Interviewer: The starting design is an 87-residue minibinder: QRRREEEEYEARVRRAEEEFKRAFAQMMEELQEEMRRNGLGPGALSQDDGDDLTEEERELRRRYFRMFQRYLRAMERAYSRMLAALR

Its target is a bacterial BFN domain-containing protein: MNKTVIEVHVRAVLPTTGGCAVFIGNSDKVFIVYVDQTVGSAITMFMREMSKERPLTHDLMAHLMTAVGAHVERVIINDLKNATYYARMIIAAENELQQKKIIELDARPSDCIAMATQQKAPIYVSQEVWDEVEDMSDVLRKMEEEGLKPEIDPESEATEEE

A model of the two together, with the target as the first chain:
């Protein structure tokens, strides 16, 4: 087994008229996953840790997971075919007898990213996908340096109003 | 006064940011309109699971997504030049 995975983080979400461009990567490369606006908005809210009056669908999923002793352990974007990304969500669960189980679900990349961001679980990309995606890190860096503010990782302390 | 100059600079930066966002939104609207003219439904640009797309629709989406990335790079370059001119 000589495949590796690369840990990545959501760096920014750029809303558009019909969806969101999610910038995801690390210091070596950033690439884009284009997702629908509803899930892109959820990712933004989770990045910002925004208070909500009503839970999102992903909040309800997390509450259900908690009720059954489960959590998202990690997600992996593991394939890219014909401009479609594929992902898996790895869930760790423990039953009342303290028996541990790993559950692997085929899930939409956008939902994997949303749940991982919400639960602060690591996001990985397979080496095969990493090698195929186009590097957009220069675009993101320039936006951040020049004060253009897509919805960015709230752990970034940069504000351009000063 | 120095505070007035800072406020004027911040206003120019905000206008440039808003202009970039508007141009980007217009580009995305144009891409979606072109996809619709070619028979693609709403959300076909999304890169989530594409099980509901035909192979022809996936190929068209690939071409539009490559165009999206190229436009984003071109717009970043134009925006950077505009900001440099403001300084």
């Amino acid at each position: 087994m000589n495949k590796t995975v690369i840990e990545v983080h959501v760096r920014a979400v750029l809303p558009t008229t019909g969806g969101c461009a999610v910038f995801i990567g690390n210091s070596d490369k950033v690439f884009i996953v284009y997702v629908d606006q509803t899930v892109g908005s959820a990712i933004t809210m989770f990045m910002r840790e925004m208070s909500k009056e009503r839970p999102l669908t992903h909040d309800l999923m997390a509450h259900l997971m908690t009720a059954v002793g489960a959590h998202v352990e990690r997600v992996i974007i593991n394939d890219l075919k014909n401009a479609t990304y594929y992902a898996r969500m790895i869930i760790a669960a423990e039953n009342e007898l303290q028996q541990k189980k790993i559950i692997e679900l085929d899930a939409r990349p956008s939902d994997c990213i949303a749940m991982a961001t919400q639960q602060k679980a690591p996001i990985y990309v397979s080496q095969e996908v990493w090698d195929e995606v186009e590097d957009m890190s220069d675009v993101l860096r320039k936006m951040e340096e020049e004060g253009l503010k897509p919805e960015i990782d709230p752990e970034s302390e940069a504000t351009e109003e000063e | 006064q120095r505070r007035r100059e800072e406020e004027e600079y911040e206003a120019r930066v905000r206008r440039a940011e808003e202009e970039f966002k508007r141009a980007f939104a217009q580009m995305m609207e144009e891409l979606q309109e072109e996809m619709r003219r070619n028979g693609l439904g709403p959300g076909a640009l999304s890169q989530d699971d594409g099980d509901d797309l035909t192979e022809e629709e996936r190929e068209l989406r690939r071409r539009y997504f490559r165009m999206f990335q190229r436009y984003l790079r071109a717009m970043e370059r134009a925006y950077s030049r505009m900001l440099a001119a403001l300084r």

How does the binder sit?

Designer: Nothing here has been made or assayed, so every structure and outcome is a prediction. The binder lays two helices and their connecting loop against the target. In the first helix, Phe20, Phe24 and Met28 rest on target Leu148, Leu14 and Thr16, respectively. In the loop, Gln47 pairs its backbone with target strand residues Tyr34 and Tyr85, and Asp48 forms a salt bridge with target Arg108. The second helix runs from target Asn82, across Ile32 and Tyr34, to Met136 and Glu146.

Interviewer: What happens with p.Gln47Arg and p.Arg61Gln together?

Designer: The mutant ranks lower than the start. The baseline has binder Gln47 tucked against target Tyr34 and Tyr85, and Arg61, in the second helix, hydrogen-bonded to target Thr84. The mutant cannot be placed reliably, so its contacts are unknown. A long, charged arginine may fit that loop site badly, but either change could be responsible.

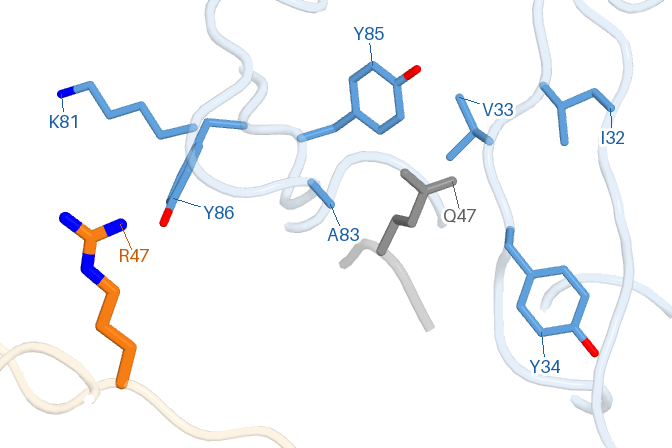
The p.Gln47Arg change near target Tyr34 and Tyr85, overlaid on the baseline pose, with the old side chain gray, the new one orange and target residues blue. These views use one predicted model apiece and draw its polar contacts as dashes; the text follows the consensus of the predictions, so the two can differ.

Interviewer: And p.Gln47Arg with p.Arg61Thr?

Designer: Predicted binding is again reduced, and the pose is uncertain. Both mutants put arginine at binder position 47 and remove the arginine that reaches target Thr84, so I still cannot separate those effects.

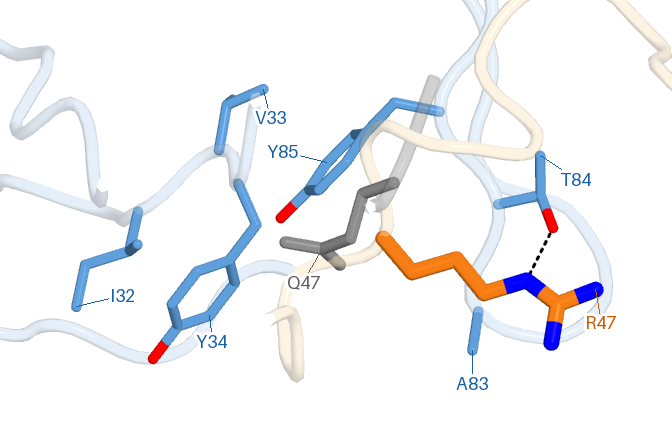
The p.Gln47Arg change with target Tyr34, Thr84 and Tyr85.

Interviewer: What about p.Met28His and p.Arg73Asn, one in each helix?

Designer: That is a poorer predicted binder, with no dependable pose. Binder Met28 normally leans on target Thr16, while Arg73 makes a salt bridge with target Glu134 and a hydrogen bond to the Asp135 backbone. Asparagine is short and neutral, and histidine is more polar than methionine, so both sites could suffer.

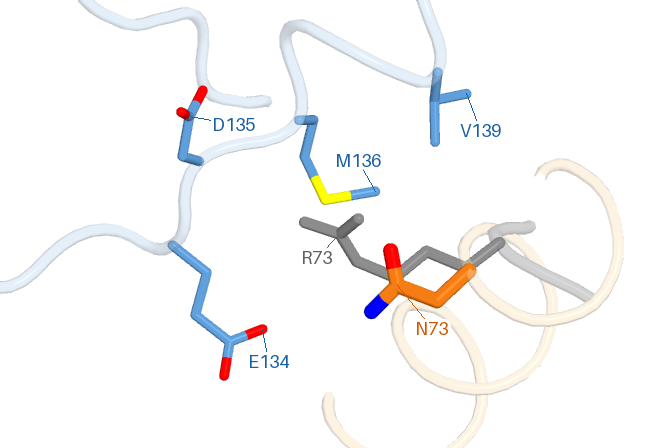
The p.Arg73Asn change beside target Glu134, Asp135 and Met136.

Interviewer: How do p.Ala25Ser and p.Leu45Glu fare?

Designer: Computed binding goes down, and the placement is again unreliable. Binder Ala25, in the first helix, has no lasting target contact, but loop residue Leu45 lies against target Tyr34. Trading that hydrophobic contact for a carboxylate is the likelier cost, though serine could also weaken the helix.

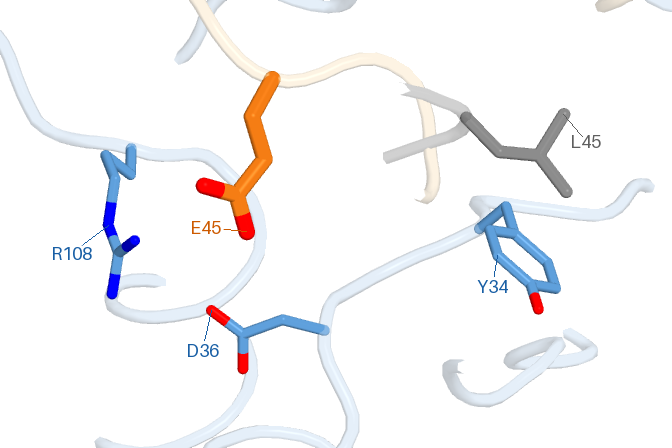
The p.Leu45Glu change overlaid on the baseline pose, near target Tyr34, Asp36 and Arg108.

Interviewer: Take p.Glu17Asp and p.Phe20Met, in the first helix.

Designer: Predicted binding is essentially unchanged, so the start remains the baseline. Binder Glu17 grazes target Gly147 and Leu148, and Phe20 rests on Leu148. Neither replacement keeps a regular contact. Binder Tyr79 also trades target Leu148 for Lys142, and Leu83 leaves target Glu146. This edge of the interface seems forgiving.

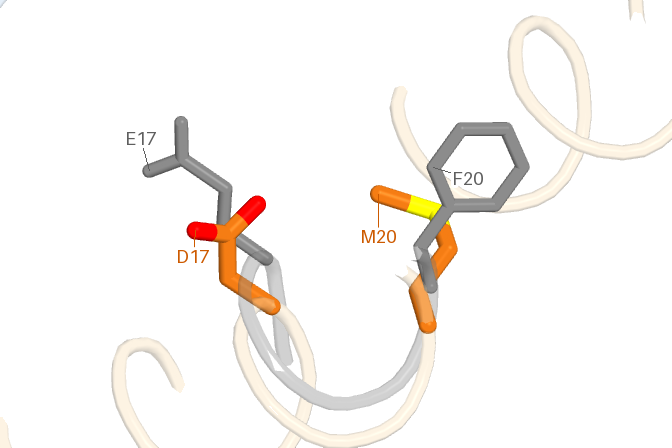
The p.Glu17Asp and p.Phe20Met changes, with the old binder overlaid on the new pose and no target residue near enough to draw.

Interviewer: What does p.Ser80Val do alone?

Designer: It ranks about level with the baseline. Ser80, late in the binder's second helix, only brushes target Lys142, and valine finds no consistent partner. The contacts of binder Tyr79 with target Leu148 and binder Leu83 with target Glu146 disappear again, at no evident cost.

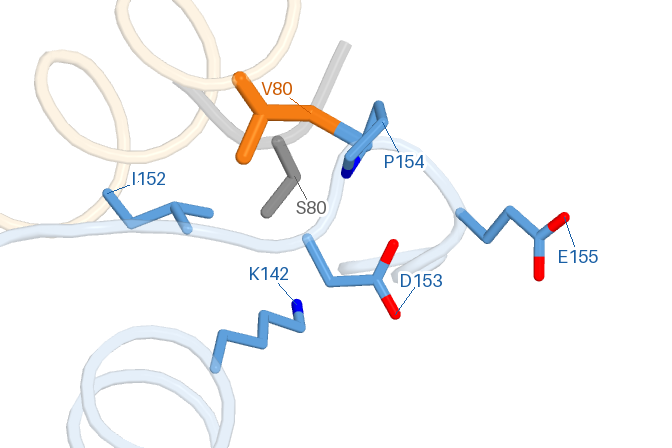
The p.Ser80Val change with target Lys142 and the stretch from Ile152 to Glu155.

Interviewer: And p.Val13Ile with p.Glu17Met?

Designer: Computed binding hardly moves. Position 13 in the binder's first helix stays clear of the target. Met17 does settle against target Leu148, a reasonable hydrophobic match, but that extra contact brings no apparent benefit. The baseline stands.

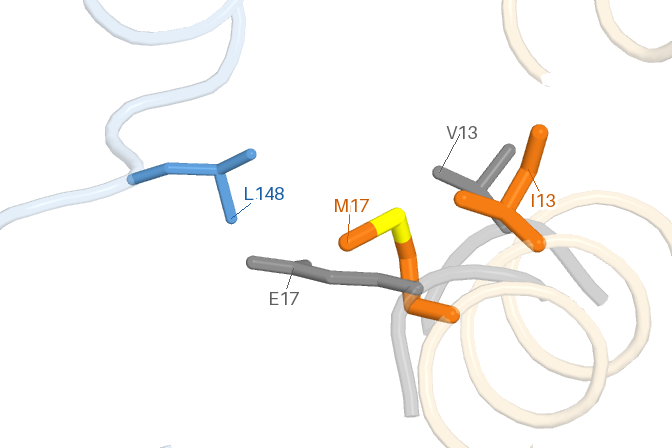
The p.Val13Ile and p.Glu17Met changes near target Leu148, with the old binder overlaid on the new pose.

Interviewer: What about p.Gln47Asn, in the loop?

Designer: This mutant is predicted to bind far more tightly and becomes the baseline. Asparagine keeps the amide but is one methylene shorter. It preserves the backbone pairing and packing with target Tyr34 and Tyr85, while dropping a hydrogen bond to the Ala83 backbone. Elsewhere, binder Gln69 gains a hydrogen bond to target Glu134, Leu72 moves from target Met136 to Leu14, and Glu76 comes near the like-charged target Glu146. The shorter side chain may seat the loop more comfortably, though the contacts alone do not explain so large a gain.

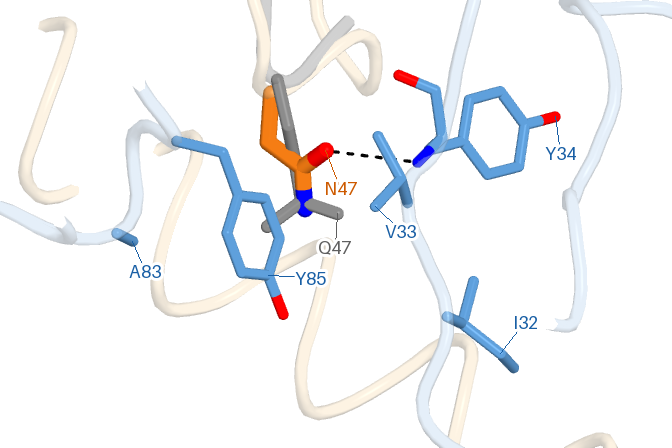
The p.Gln47Asn change among target Val33, Tyr34, Ala83 and Tyr85.

Interviewer: How do p.Phe24Trp and p.Met28Phe compare with that?

Designer: Predicted binding is sharply reduced. In the binder's first helix, Phe24 sits against target Leu14 and Thr16, whereas tryptophan only skims them. Phe28 keeps methionine's contact with Thr16. Binder Ser46 gains hydrogen bonds to target Asp36, but Asn47 loses its packing on target Tyr34 and its backbone pairing with Tyr85. I suspect the added bulk shifts the binder and unseats the loop.

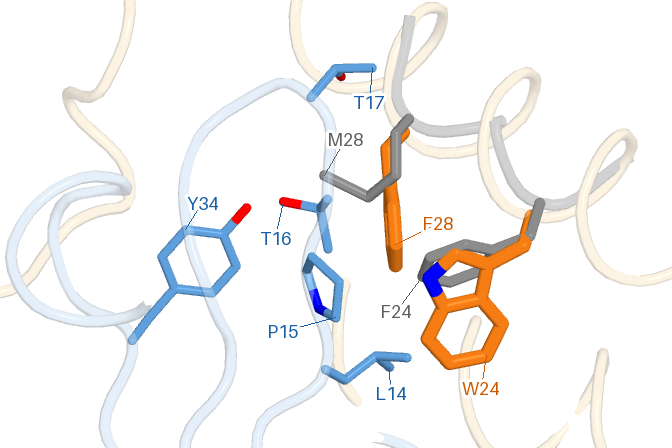
The p.Phe24Trp and p.Met28Phe changes near target Leu14, Thr16 and Tyr34.

Interviewer: What comes of p.Gln32Asn with p.Leu83Val?

Designer: The pair ranks lower. At position 32 in the binder's first helix, both amides just graze target Thr17 and Gly18. In the second helix, valine loses leucine's contact with target Glu146. Earlier mutants shed that contact harmlessly, so it is a weak explanation. Both replacements are poorer helix formers, which might matter.

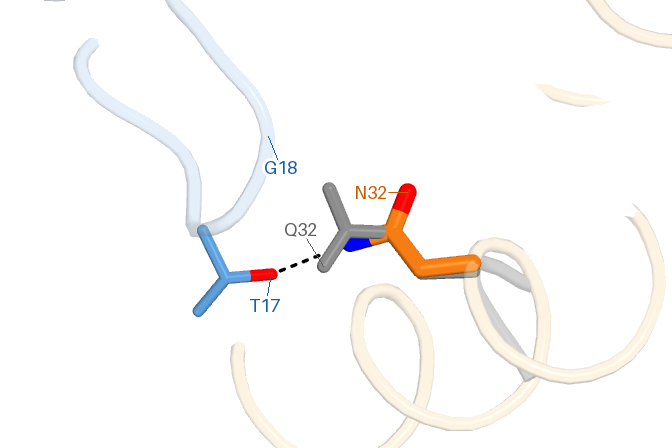
The p.Gln32Asn change beside target Thr17 and Gly18.

Interviewer: And p.Gln32Tyr with p.Leu53Tyr?

Designer: Predicted binding is improved, and both changes enter the baseline. Where glutamine scarcely reaches, binder Tyr32 lies against target Thr17 and Gly18 and hydrogen-bonds to Thr16, Tyr34 and the Gly18 backbone. A flat ring with a hydroxyl suits a loop of small residues with accessible polar groups. Binder loop position 53 has no stable target contact before or after, so Tyr32 is the likelier contributor, though it is not isolated.

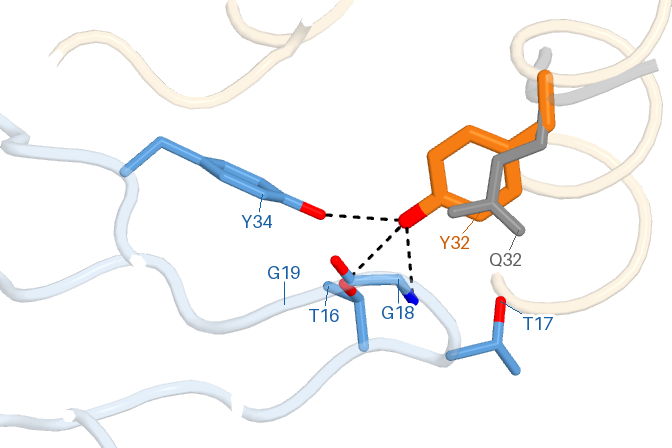
The p.Gln32Tyr change with target Thr16, Thr17, Gly18 and Tyr34.

Interviewer: What about p.Glu55Gln and p.Arg62Met, early in the second helix?

Designer: They leave predicted binding much as it is and are not kept. Binder Gln55 loses glutamate's faint touch on target Asn82. Met62 covers target Asn82 as well as Ala83, which arginine already contacts. Nearby packing reshuffles, with binder Phe68 gaining target Ile32 and Phe65 losing target Tyr34. Neither charge looks essential.

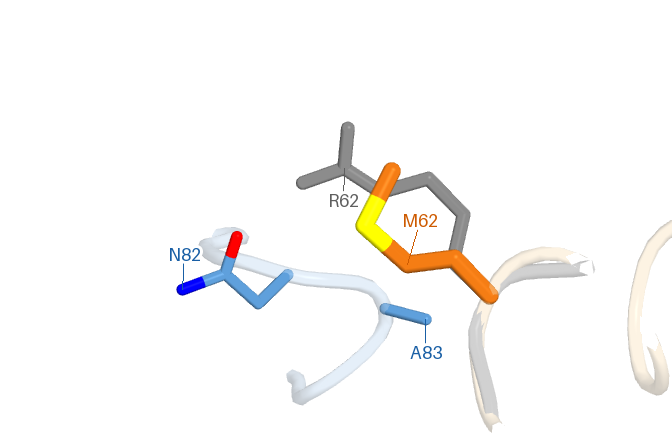
The p.Arg62Met change next to target Asn82 and Ala83.

Interviewer: How does the mutant with p.Asp49Pro and p.Glu76Val do?

Designer: Computed binding goes up, making it the baseline. In the binder loop, Asp49 hardly meets target Thr84 and Arg108, while proline nestles against both, plus Tyr86 and Pro109. Its ring may also stiffen the loop. In the second helix, Val76 keeps glutamate's contacts with target Val139 and Lys142, adds Met143, and removes the negative charge near target Glu146. Binder Asn47 also regains its bond to the target Ala83 backbone. Either change, or both, could account for the gain.

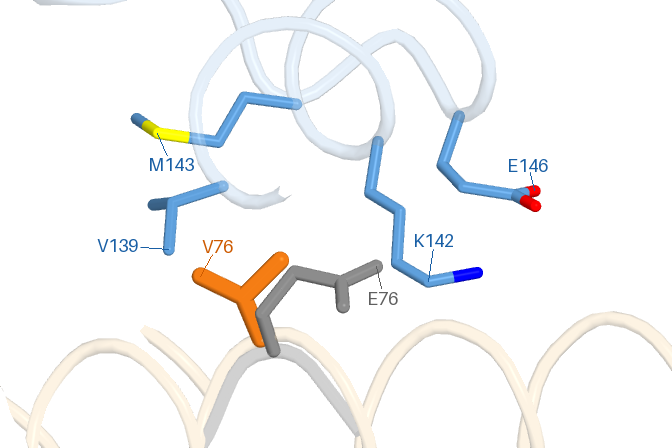
The p.Glu76Val change among target Val139, Lys142, Met143 and Glu146.

Interviewer: What happens with p.Ser46Asp and p.Arg73Asn?

Designer: That mutant is predicted to bind more weakly. Binder loop residue Ser46 hydrogen-bonds to the target Tyr34 backbone, whereas aspartate lies against target Asp36, a possible repulsion. Binder Arg73 bridges to target Glu134 and Asp138, but asparagine retains only a contact with Val139. Binder Asn47 also loses its packing on target Tyr34. Both mutants carrying Asn73 rank lower, consistent with this acidic patch favoring arginine, although each has a second change.

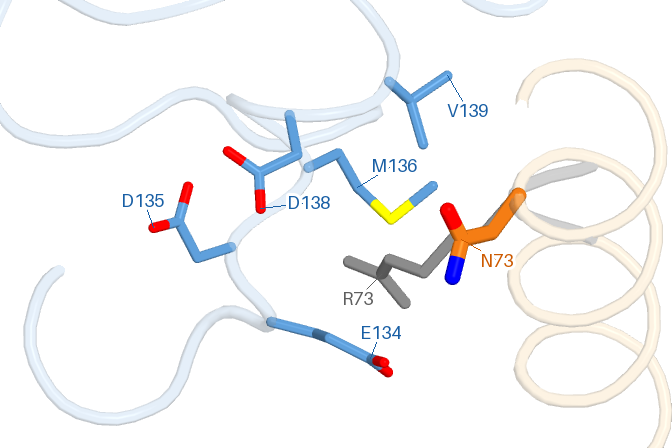
The p.Arg73Asn change with target Glu134, Met136, Asp138 and Val139.

Interviewer: And p.Arg58Lys with p.Arg77Asp, both in the second helix?

Designer: The ranking is about the same, so the baseline stays. Binder Lys58 touches target Asn82 as arginine does. Binder Arg77 forms a salt bridge with target Asp138, while aspartate sits uneasily near that residue but pairs with target Lys142. With both charges available, the exchange may roughly balance.

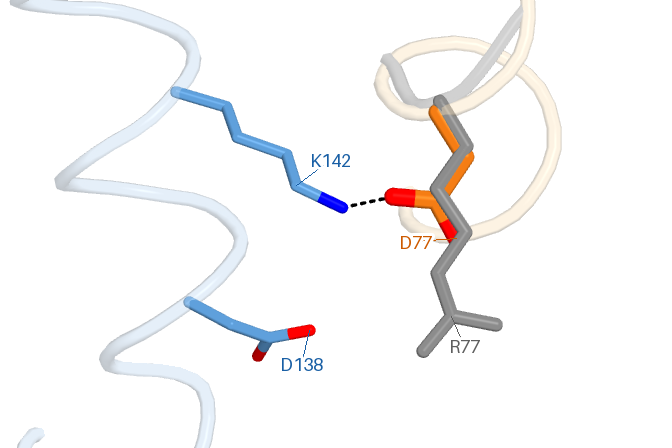
The p.Arg77Asp change with target Asp138 and Lys142.

Interviewer: Which design ranks highest overall?

Designer: The one carrying p.Gln32Tyr, p.Gln47Asn, p.Asp49Pro, p.Leu53Tyr and p.Glu76Val. It ranks far above the start, and its interface is confidently predicted.

Its sequence is: QRRREEEEYEARVRRAEEEFKRAFAQMMEELYEEMRRNGLGPGALSNDPGDDYTEEERELRRRYFRMFQRYLRAMVRAYSRMLAALR

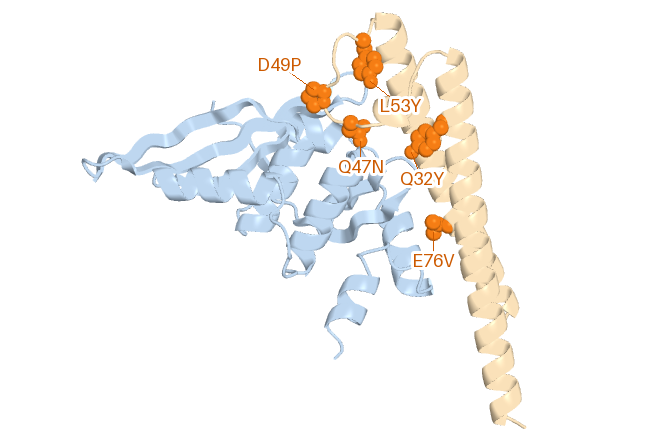
The whole final complex, with the target pale blue, the binder pale orange and side chains that differ from the start as orange spheres.

Interviewer: What does this target want from a binder?

Designer: The predictions favor a loop fitted closely to target Tyr34 and Tyr85. The compact amide of binder Asn47 has the clearest support, since it improves predicted binding alone. Around it, the best design keeps hydrophobic Leu45, small polar Ser46 and acidic Asp48, which pairs with target Arg108.

Paired changes point, less certainly, to a hydrogen-bonding aromatic at binder position 32, proline at 49, a small hydrophobic residue at 76 and arginine at 73 facing the target's acidic patch. Binder Phe65, Phe68 and Leu72 provide hydrophobic packing, though they are never varied. Positions 13, 17, 20, 55, 58, 62, 77 and 80 tolerate the substitutions seen here.

The predictions disfavor extra bulk at binder positions 24 and 28 together, and mutants with arginine at 47, acids at 45 or 46, or asparagine at 73. Each of those warnings comes from a combination, so no single change is proven to be the cause.